# Mutating a minibinder against human Mucin-6

The target is a segment of human Mucin-6 (MUC6), a gel-forming mucin that helps protect the stomach lining. The site of interest is a surface of β-strands bordered by loops.

Target sequence: GHCSLEGGSFVTTFDARPYRFHGTCTYILLQSPQLPEDGALMAVYDKSGVSHSETSLVAVVYLSRQDKIVISQDEVVTNNGEAKWLPYKTRNITVFRQTSTHLQMATSFGLELVVQLRPIFQAYVTVGPQFRGQTRGLCGNFNGDTTDDFTTSMGIAEGTASLFVDSWRAGNCPAALERETDPCS

Starting binder, a helical protein of 91 residues: GSEELFERAKELIDRAIEAARRGDFEEAKRLLDEAFKLIEEAARRGLDEELIEALRWAAKLVREGIEAGNPKLIRVAKWLLMVVWWEVDRR

Computed backbone of the complex, before any changes:
Amino acid sequence: GHCSLEGGSFVTTFDARPYRFHGTCTYILLQSPQLPEDGALMAVYDKSGVSHSETSLVAVVYLSRQDKIVISQDEVVTNNGEAKWLPYKTRNITVFRQTSTHLQMATSFGLELVVQLRPIFQAYVTVGPQFRGQTRGLCGNFNGDTTDDFTTSMGIAEGTASLFVDSWRAGNCPAALERETDPCS
Amino acid sequence: GSEELFERAKELIDRAIEAARRGDFEEAKRLLDEAFKLIEEAARRGLDEELIEALRWAAKLVREGIEAGNPKLIRVAKWLLMVVWWEVDRR
């Protein structure tokens, strides 16, 4: 299964459903019982410097009880609060420079993340067949059916990307129209 | 409950990050020291160990970013704190 996060806040789900959204928050990209230690993959979006309504990916976060890994737009890789030089390796995870413009996070549990650093920060998520039908979040449910990829965190299939995306926020981020506080800013 | 200790520690860490973003590193360090005291008090009161450890790691990252004067680490710490606050608020 392949999920992509590309410029202009475009997402393509594991079931190949494309959508776009505008948001400045951290979102749950992928949760699954196939990820060890309550693992989750998250995406961080912030305003692009050109338009207030445009947002772009600035970091990807993998979080579990054992591992806390951030890959950011500025090429900083951290784990458990410490910046790391590449290659970086734990028991189940290896982060390394794939090319001069791409980093890769490879895992023993069927998750692979490739991050393009330049010219635009983008991310590509690949999961093995064991994840089929067992994913949740912005990358969809991987069940071969695009009609329910917009399933919210409450289990409700929505027809619009905005309601679906808002349900997967992982942070106290106000709605775009009522931004009184924003820990992401 | 112990929810008030989390809210106070969260507030202090957020304020420390804001002070660091303004370049007021002395105030940022003071606020962060106070936050660490509250985190340890929350740990003594038996708050969930996993959440306490996440708070410690987030606060450590902020401290390292402040001490190094590294805006990239401070930006990363802000993003990690969002995830930590989400887990605390979600319950």

Every structure and effect here is computed rather than measured, with outcomes resting on a model's assessment of the predicted interface. Each candidate is built on and compared with the reference, the best design so far. The first reference is the starting binder, which has no reliable placement on the target.

## Candidate 1: p.Trp57Tyr + p.Trp86Phe

The call on p.Trp57Tyr + p.Trp86Phe: far better predicted binding. The binder now takes a defined position. Its Tyr57, on helix 3, lies against target Lys68 and hydrogen-bonds to target Asn80. Its Phe86, on helix 4, meets target Ile28, Met42 and Ala170.

Tyrosine's ring and hydroxyl plausibly suit a partly polar spot, while phenylalanine matches a nonpolar patch. Their contributions cannot be separated here, and both carry forward.

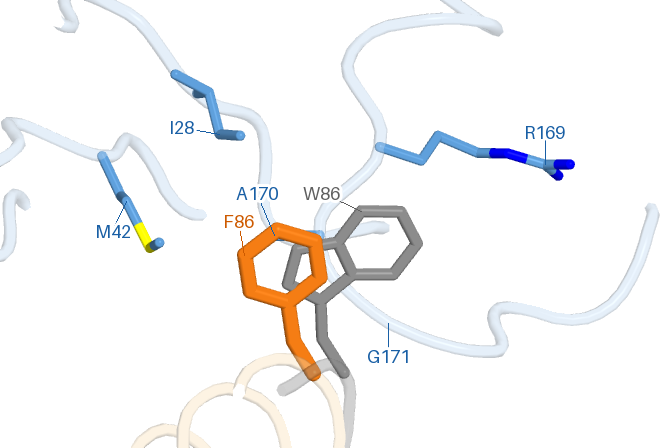
Binder p.Trp86Phe, with the old side chain gray and the new one orange, beside target Ile28, Met42 and Ala170 in blue. The close-ups each come from a single predicted structure, whose polar contacts are dashed; the description keeps to bonds found in a majority of the models.

## Candidate 2: p.Lys72Met + p.Leu80Gln

Carrying p.Lys72Met + p.Leu80Gln, the binder is expected to attach far less firmly, and its placement becomes uncertain. In the reference, binder Lys72 rests on target Asp74 and Val76, and binder Leu80 on target Lys68 and Val70. Removing a positive charge beside an aspartate could hurt, as could putting a polar amide against a valine. Neither mutation is kept.

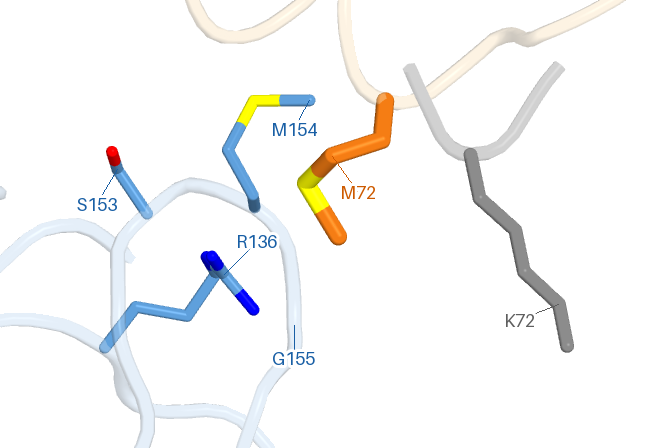
Binder p.Lys72Met, with the old binder overlaid on the new pose, and target Arg136, Ser153, Met154 and Gly155.

## Candidate 3: p.Leu73Trp + p.Phe86Trp

Our calculations indicate that p.Leu73Trp + p.Phe86Trp strongly disfavors complex formation. No dependable pose remains. In the reference, binder Leu73 only grazes target Val76, Thr78, Gly81 and Ala83, while binder Phe86 occupies the nonpolar patch. Added bulk may cause crowding, though this pair alone cannot say where. The reference stands.

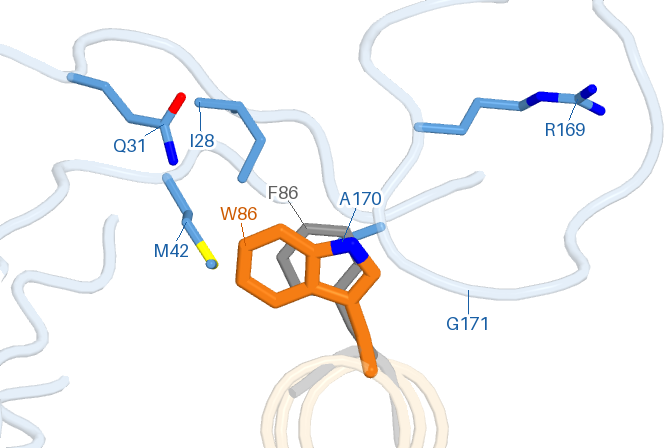
Binder p.Phe86Trp with target Ile28, Gln31, Met42 and Ala170.

## Candidate 4: p.Glu11Thr + p.Phe86Met

The p.Glu11Thr + p.Phe86Met variant is predicted to bind less tightly than the reference. Binder position 11, on helix 1, has no lasting target contact in either form. Binder Met86 keeps target Met42 but trades Ile28 and Ala170 for Thr26, Val61 and Leu63.

The pose shifts. Binder Lys72 gains salt bridges to target Glu75 and Glu82, but binder Tyr57 loses its packing against target Lys68 and its hydrogen bond to target Asn80. A flexible chain at 86 may locate the helix less well than a ring. Both mutations are dropped.

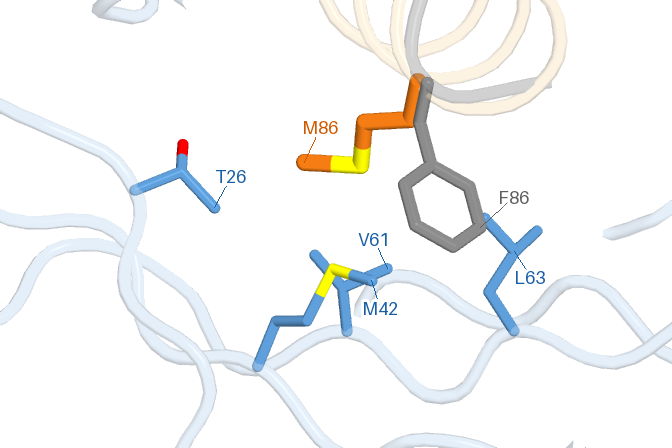
Binder p.Phe86Met, with the old binder overlaid on the new pose, and target Thr26, Met42, Val61 and Leu63.

## Candidate 5: p.Lys72Arg + p.Phe86Trp

The short version for p.Lys72Arg + p.Phe86Trp: better predicted binding. Binder Arg72 stays against target Asp74 and Val76 and adds a hydrogen bond to the Asp74 backbone. Binder Trp86 covers target Ile28, Met42 and Ala170 with a broader ring system. Either could help, and both enter the reference.

Since Trp86 is accommodated here, binder Trp73 becomes the likelier problem in candidate 3.

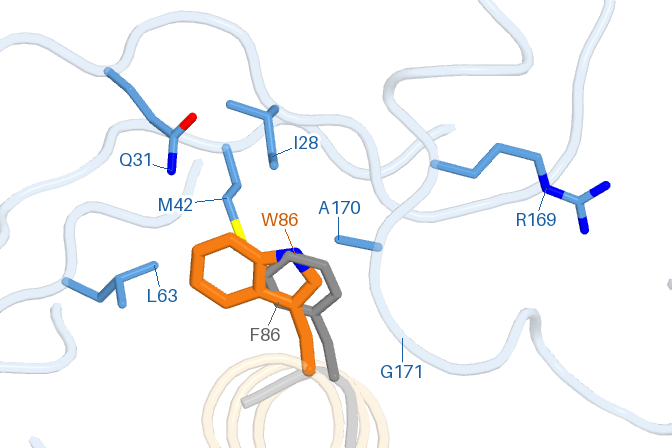
Binder p.Phe86Trp with target Ile28, Met42, Leu63 and Ala170.

## Candidate 6: p.Glu18Tyr + p.Arg75Lys

The call on p.Glu18Tyr + p.Arg75Lys: little difference in predicted binding. Binder position 18 has no consistent partner, and binder Lys75 preserves the salt bridge to target Asp74, suggesting that either positive side chain serves. Binder Arg72 loses its backbone hydrogen bond without evident net cost. The reference is unchanged.

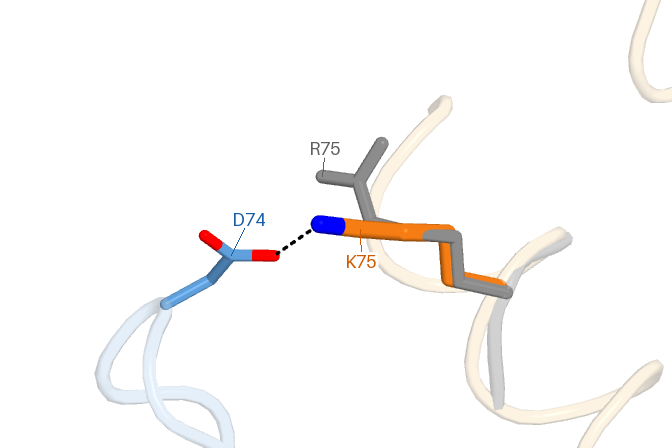
Binder p.Arg75Lys with target Asp74.

## Candidate 7: p.Met82Leu + p.Trp85Leu

With p.Met82Leu + p.Trp85Leu, the binder is expected to hold the target far less firmly. It can no longer be placed reliably. In the reference, binder Met82 lies along target Gly171 and Asn172, while binder Trp85 makes no sustained target contact. Branched leucine may fit that loop poorly, or Trp85 may support the binder's own structure; the contacts do not settle it. Both mutations are discarded.

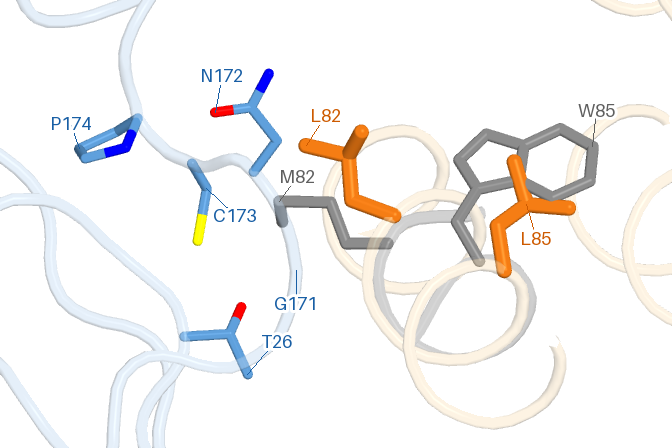
Binder p.Met82Leu + p.Trp85Leu with target Thr26, Gly171, Asn172 and Pro174.

## Candidate 8: p.Arg72Lys + p.Leu80Phe

The calculations indicate that p.Arg72Lys + p.Leu80Phe heavily disfavors the complex, leaving its geometry uncertain. Lysine at binder position 72 was compatible with an earlier reference, so suspicion falls on binder Phe80. Its rigid ring may not fit where leucine nestles against target Lys68 and Val70. The reference holds.

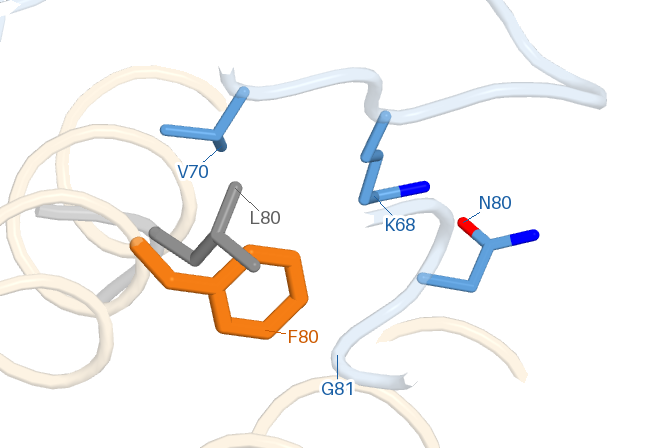
Binder p.Leu80Phe with target Lys68, Val70, Asn80 and Gly81.

## Candidate 9: p.Arg72Lys + p.Met82Gln

The p.Arg72Lys + p.Met82Gln variant is modelled as binding more tightly than the reference. Binder Lys72 still touches target Asp74 and Val76, without arginine's hydrogen bond. Binder Gln82 replaces methionine's loop packing with a hydrogen bond to the backbone of target Asn172, a plausible source of the gain.

Both mutations carry forward, which further implicates binder Phe80 in candidate 8.

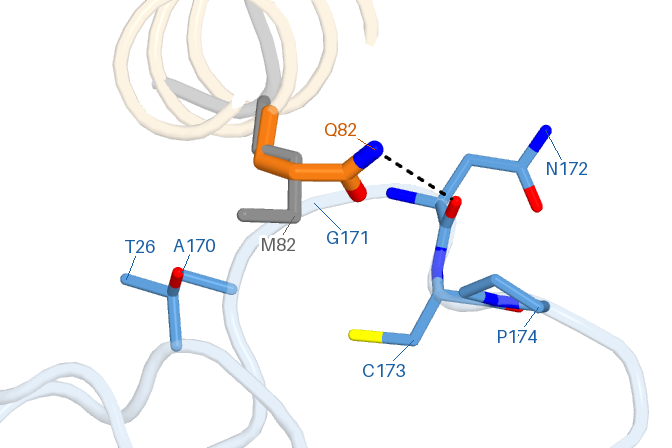
Binder p.Met82Gln with target Ala170, Gly171 and Asn172.

## Candidate 10: p.Gly65Ala + p.Ala77Val + p.Lys78Ala + p.Gln82Val

In brief, for p.Gly65Ala + p.Ala77Val + p.Lys78Ala + p.Gln82Val: slightly better predicted binding. Binder positions 65, 77 and 78 have no regular target contact before or after. Binder Val82 gives up the hydrogen bond and only brushes target Thr26 and Ala170, so that bond appears dispensable. Binder Trp86 gains target Leu63, while binder Trp79 loses target Val70.

Alanine favors helices more than glycine does, so part of the benefit may be internal, but no mutation is isolated. All four join the reference.

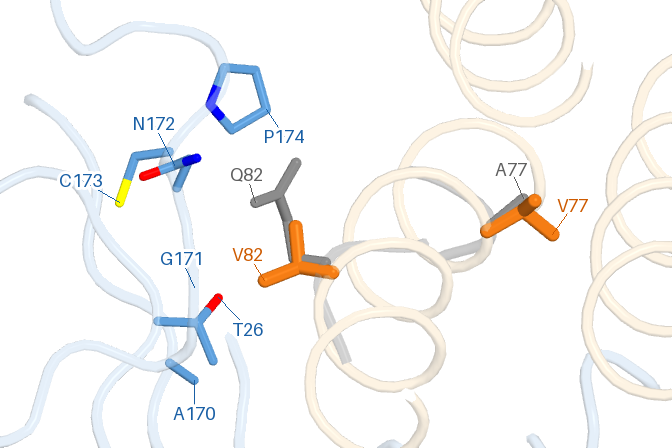
Binder p.Gln82Val + p.Ala77Val with target Thr26, Ala170 and Asn172.

## Candidate 11: p.Val83Phe

The call on p.Val83Phe: far worse predicted binding. Binder Val83 sits against target Leu63 and Lys68, whereas phenylalanine reaches target Thr26, Met42, Val61, Leu63 and Ala170. Some contacts appear elsewhere, but binder Trp86 and Glu87 both lose target Leu63, and binder Tyr57 loses its packing against target Asn80.

The ring seems to win its wider reach by displacing useful neighbors. Binder Val83 stays.

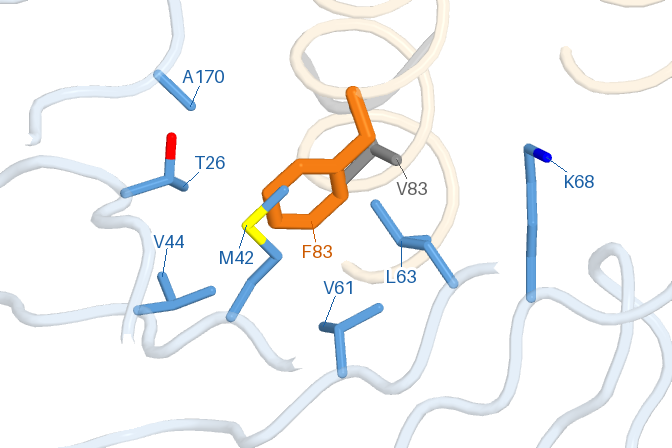
Binder p.Val83Phe with target Met42, Val61, Leu63 and Lys68.

## Candidate 12: p.Lys37Glu + p.Ala78Arg

Carrying p.Lys37Glu + p.Ala78Arg, the binder is expected to attach about as firmly as the reference. Neither binder position engages the target consistently, before or after, which probably explains why the charge changes matter little. Neither is adopted.

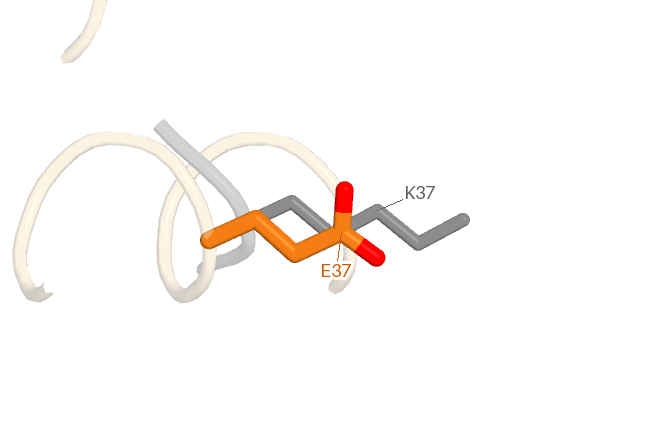
Binder p.Lys37Glu, with no target residue near enough to draw.

## Candidate 13: p.Ala54Glu + p.Ala78Arg

Our calculations indicate that p.Ala54Glu + p.Ala78Arg is roughly neutral toward complex formation. Neither new side chain finds a stable target partner. Elsewhere, binder Arg21 gains a salt bridge to target Asp182 and binder Val84 meets target Lys68, while binder Glu18 approaches the like-charged target Glu178. These effects may cancel or simply be small. The reference is retained.

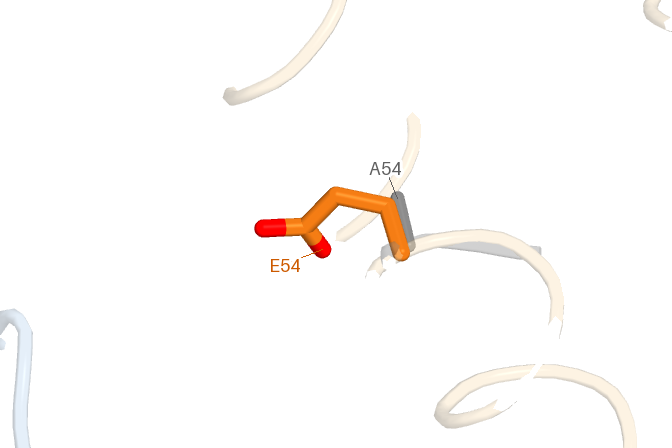
Binder p.Ala54Glu, with no target residue within drawing range.

## Candidate 14: p.Val76Thr

The p.Val76Thr variant is predicted to bind slightly less tightly than the reference. Binder Thr76 touches target Val70 and Thr78, just as valine does. The shapes are similar, so the small cost may come from partly burying a hydroxyl in place of a methyl group. New contacts elsewhere, including a salt bridge from binder Glu50 to target Arg65, do not make up for it. Valine is kept.

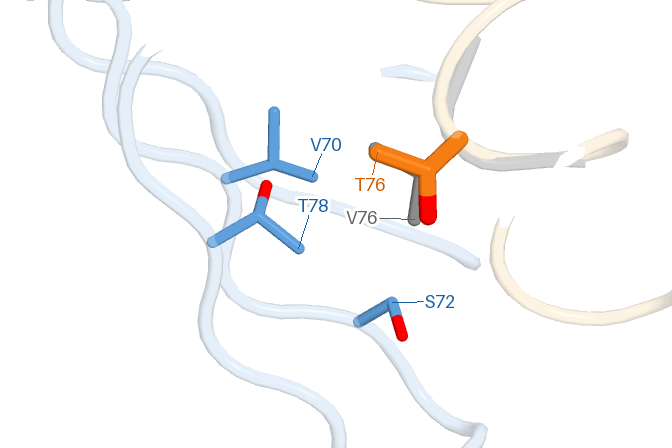
Binder p.Val76Thr with target Val70, Ser72 and Thr78.

## The resulting design

Candidate 10 is the best overall, with a confidently modelled interface and far better predicted binding than the start. Its net mutations are p.Trp57Tyr + p.Gly65Ala + p.Ala77Val + p.Lys78Ala + p.Met82Val. Binder positions 72 and 86 are back to their starting residues, which suggests, without isolating it, that Tyr57 matters to the first gain.

Final sequence: GSEELFERAKELIDRAIEAARRGDFEEAKRLLDEAFKLIEEAARRGLDEELIEALRYAAKLVREAIEAGNPKLIRVVAWLLVVVWWEVDRR

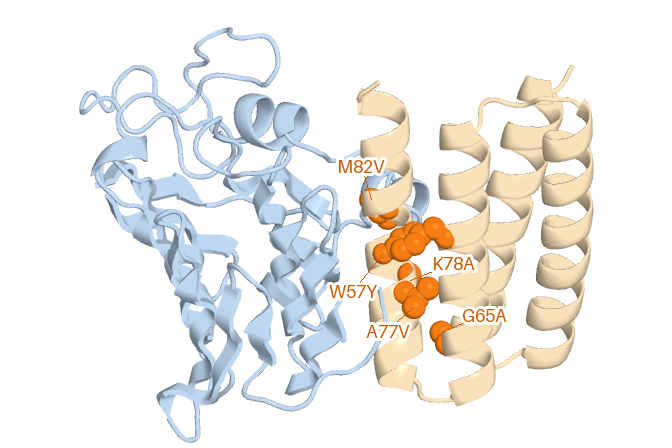
The final complex, with the target pale blue, the binder pale orange and side chains that differ from the start as orange spheres.

## What this target wants from a binder

The predictions favor a mostly nonpolar face on helix 4, laid across the target's strands. Compact aliphatic residues suit its center: binder Val76 on target Val70 and Thr78, binder Leu80 on target Lys68 and Val70, and binder Val83 on target Leu63 and Lys68. Aromatic rings cover the broader patches, with binder Trp79 on target Val44, Val58, Ala59 and Ser72, and binder Trp86 on target Ile28, Met42, Leu63 and Ala170.

Around that face, the favored designs place lysine or arginine at binder positions 72 and 75, near target Asp74. Binder Glu87 pairs with target Lys68, and binder Tyr57 hydrogen-bonds to target Asn80. Binder Trp79 and Glu87 are never varied, so their roles rest on contacts alone.

The predictions argue most directly against a bulky ring at binder position 83, and mildly against a hydroxyl at 76. Paired mutations also caution against tryptophan at 73, glutamine or phenylalanine at 80, methionine at 72 or 86, and leucines at both 82 and 85.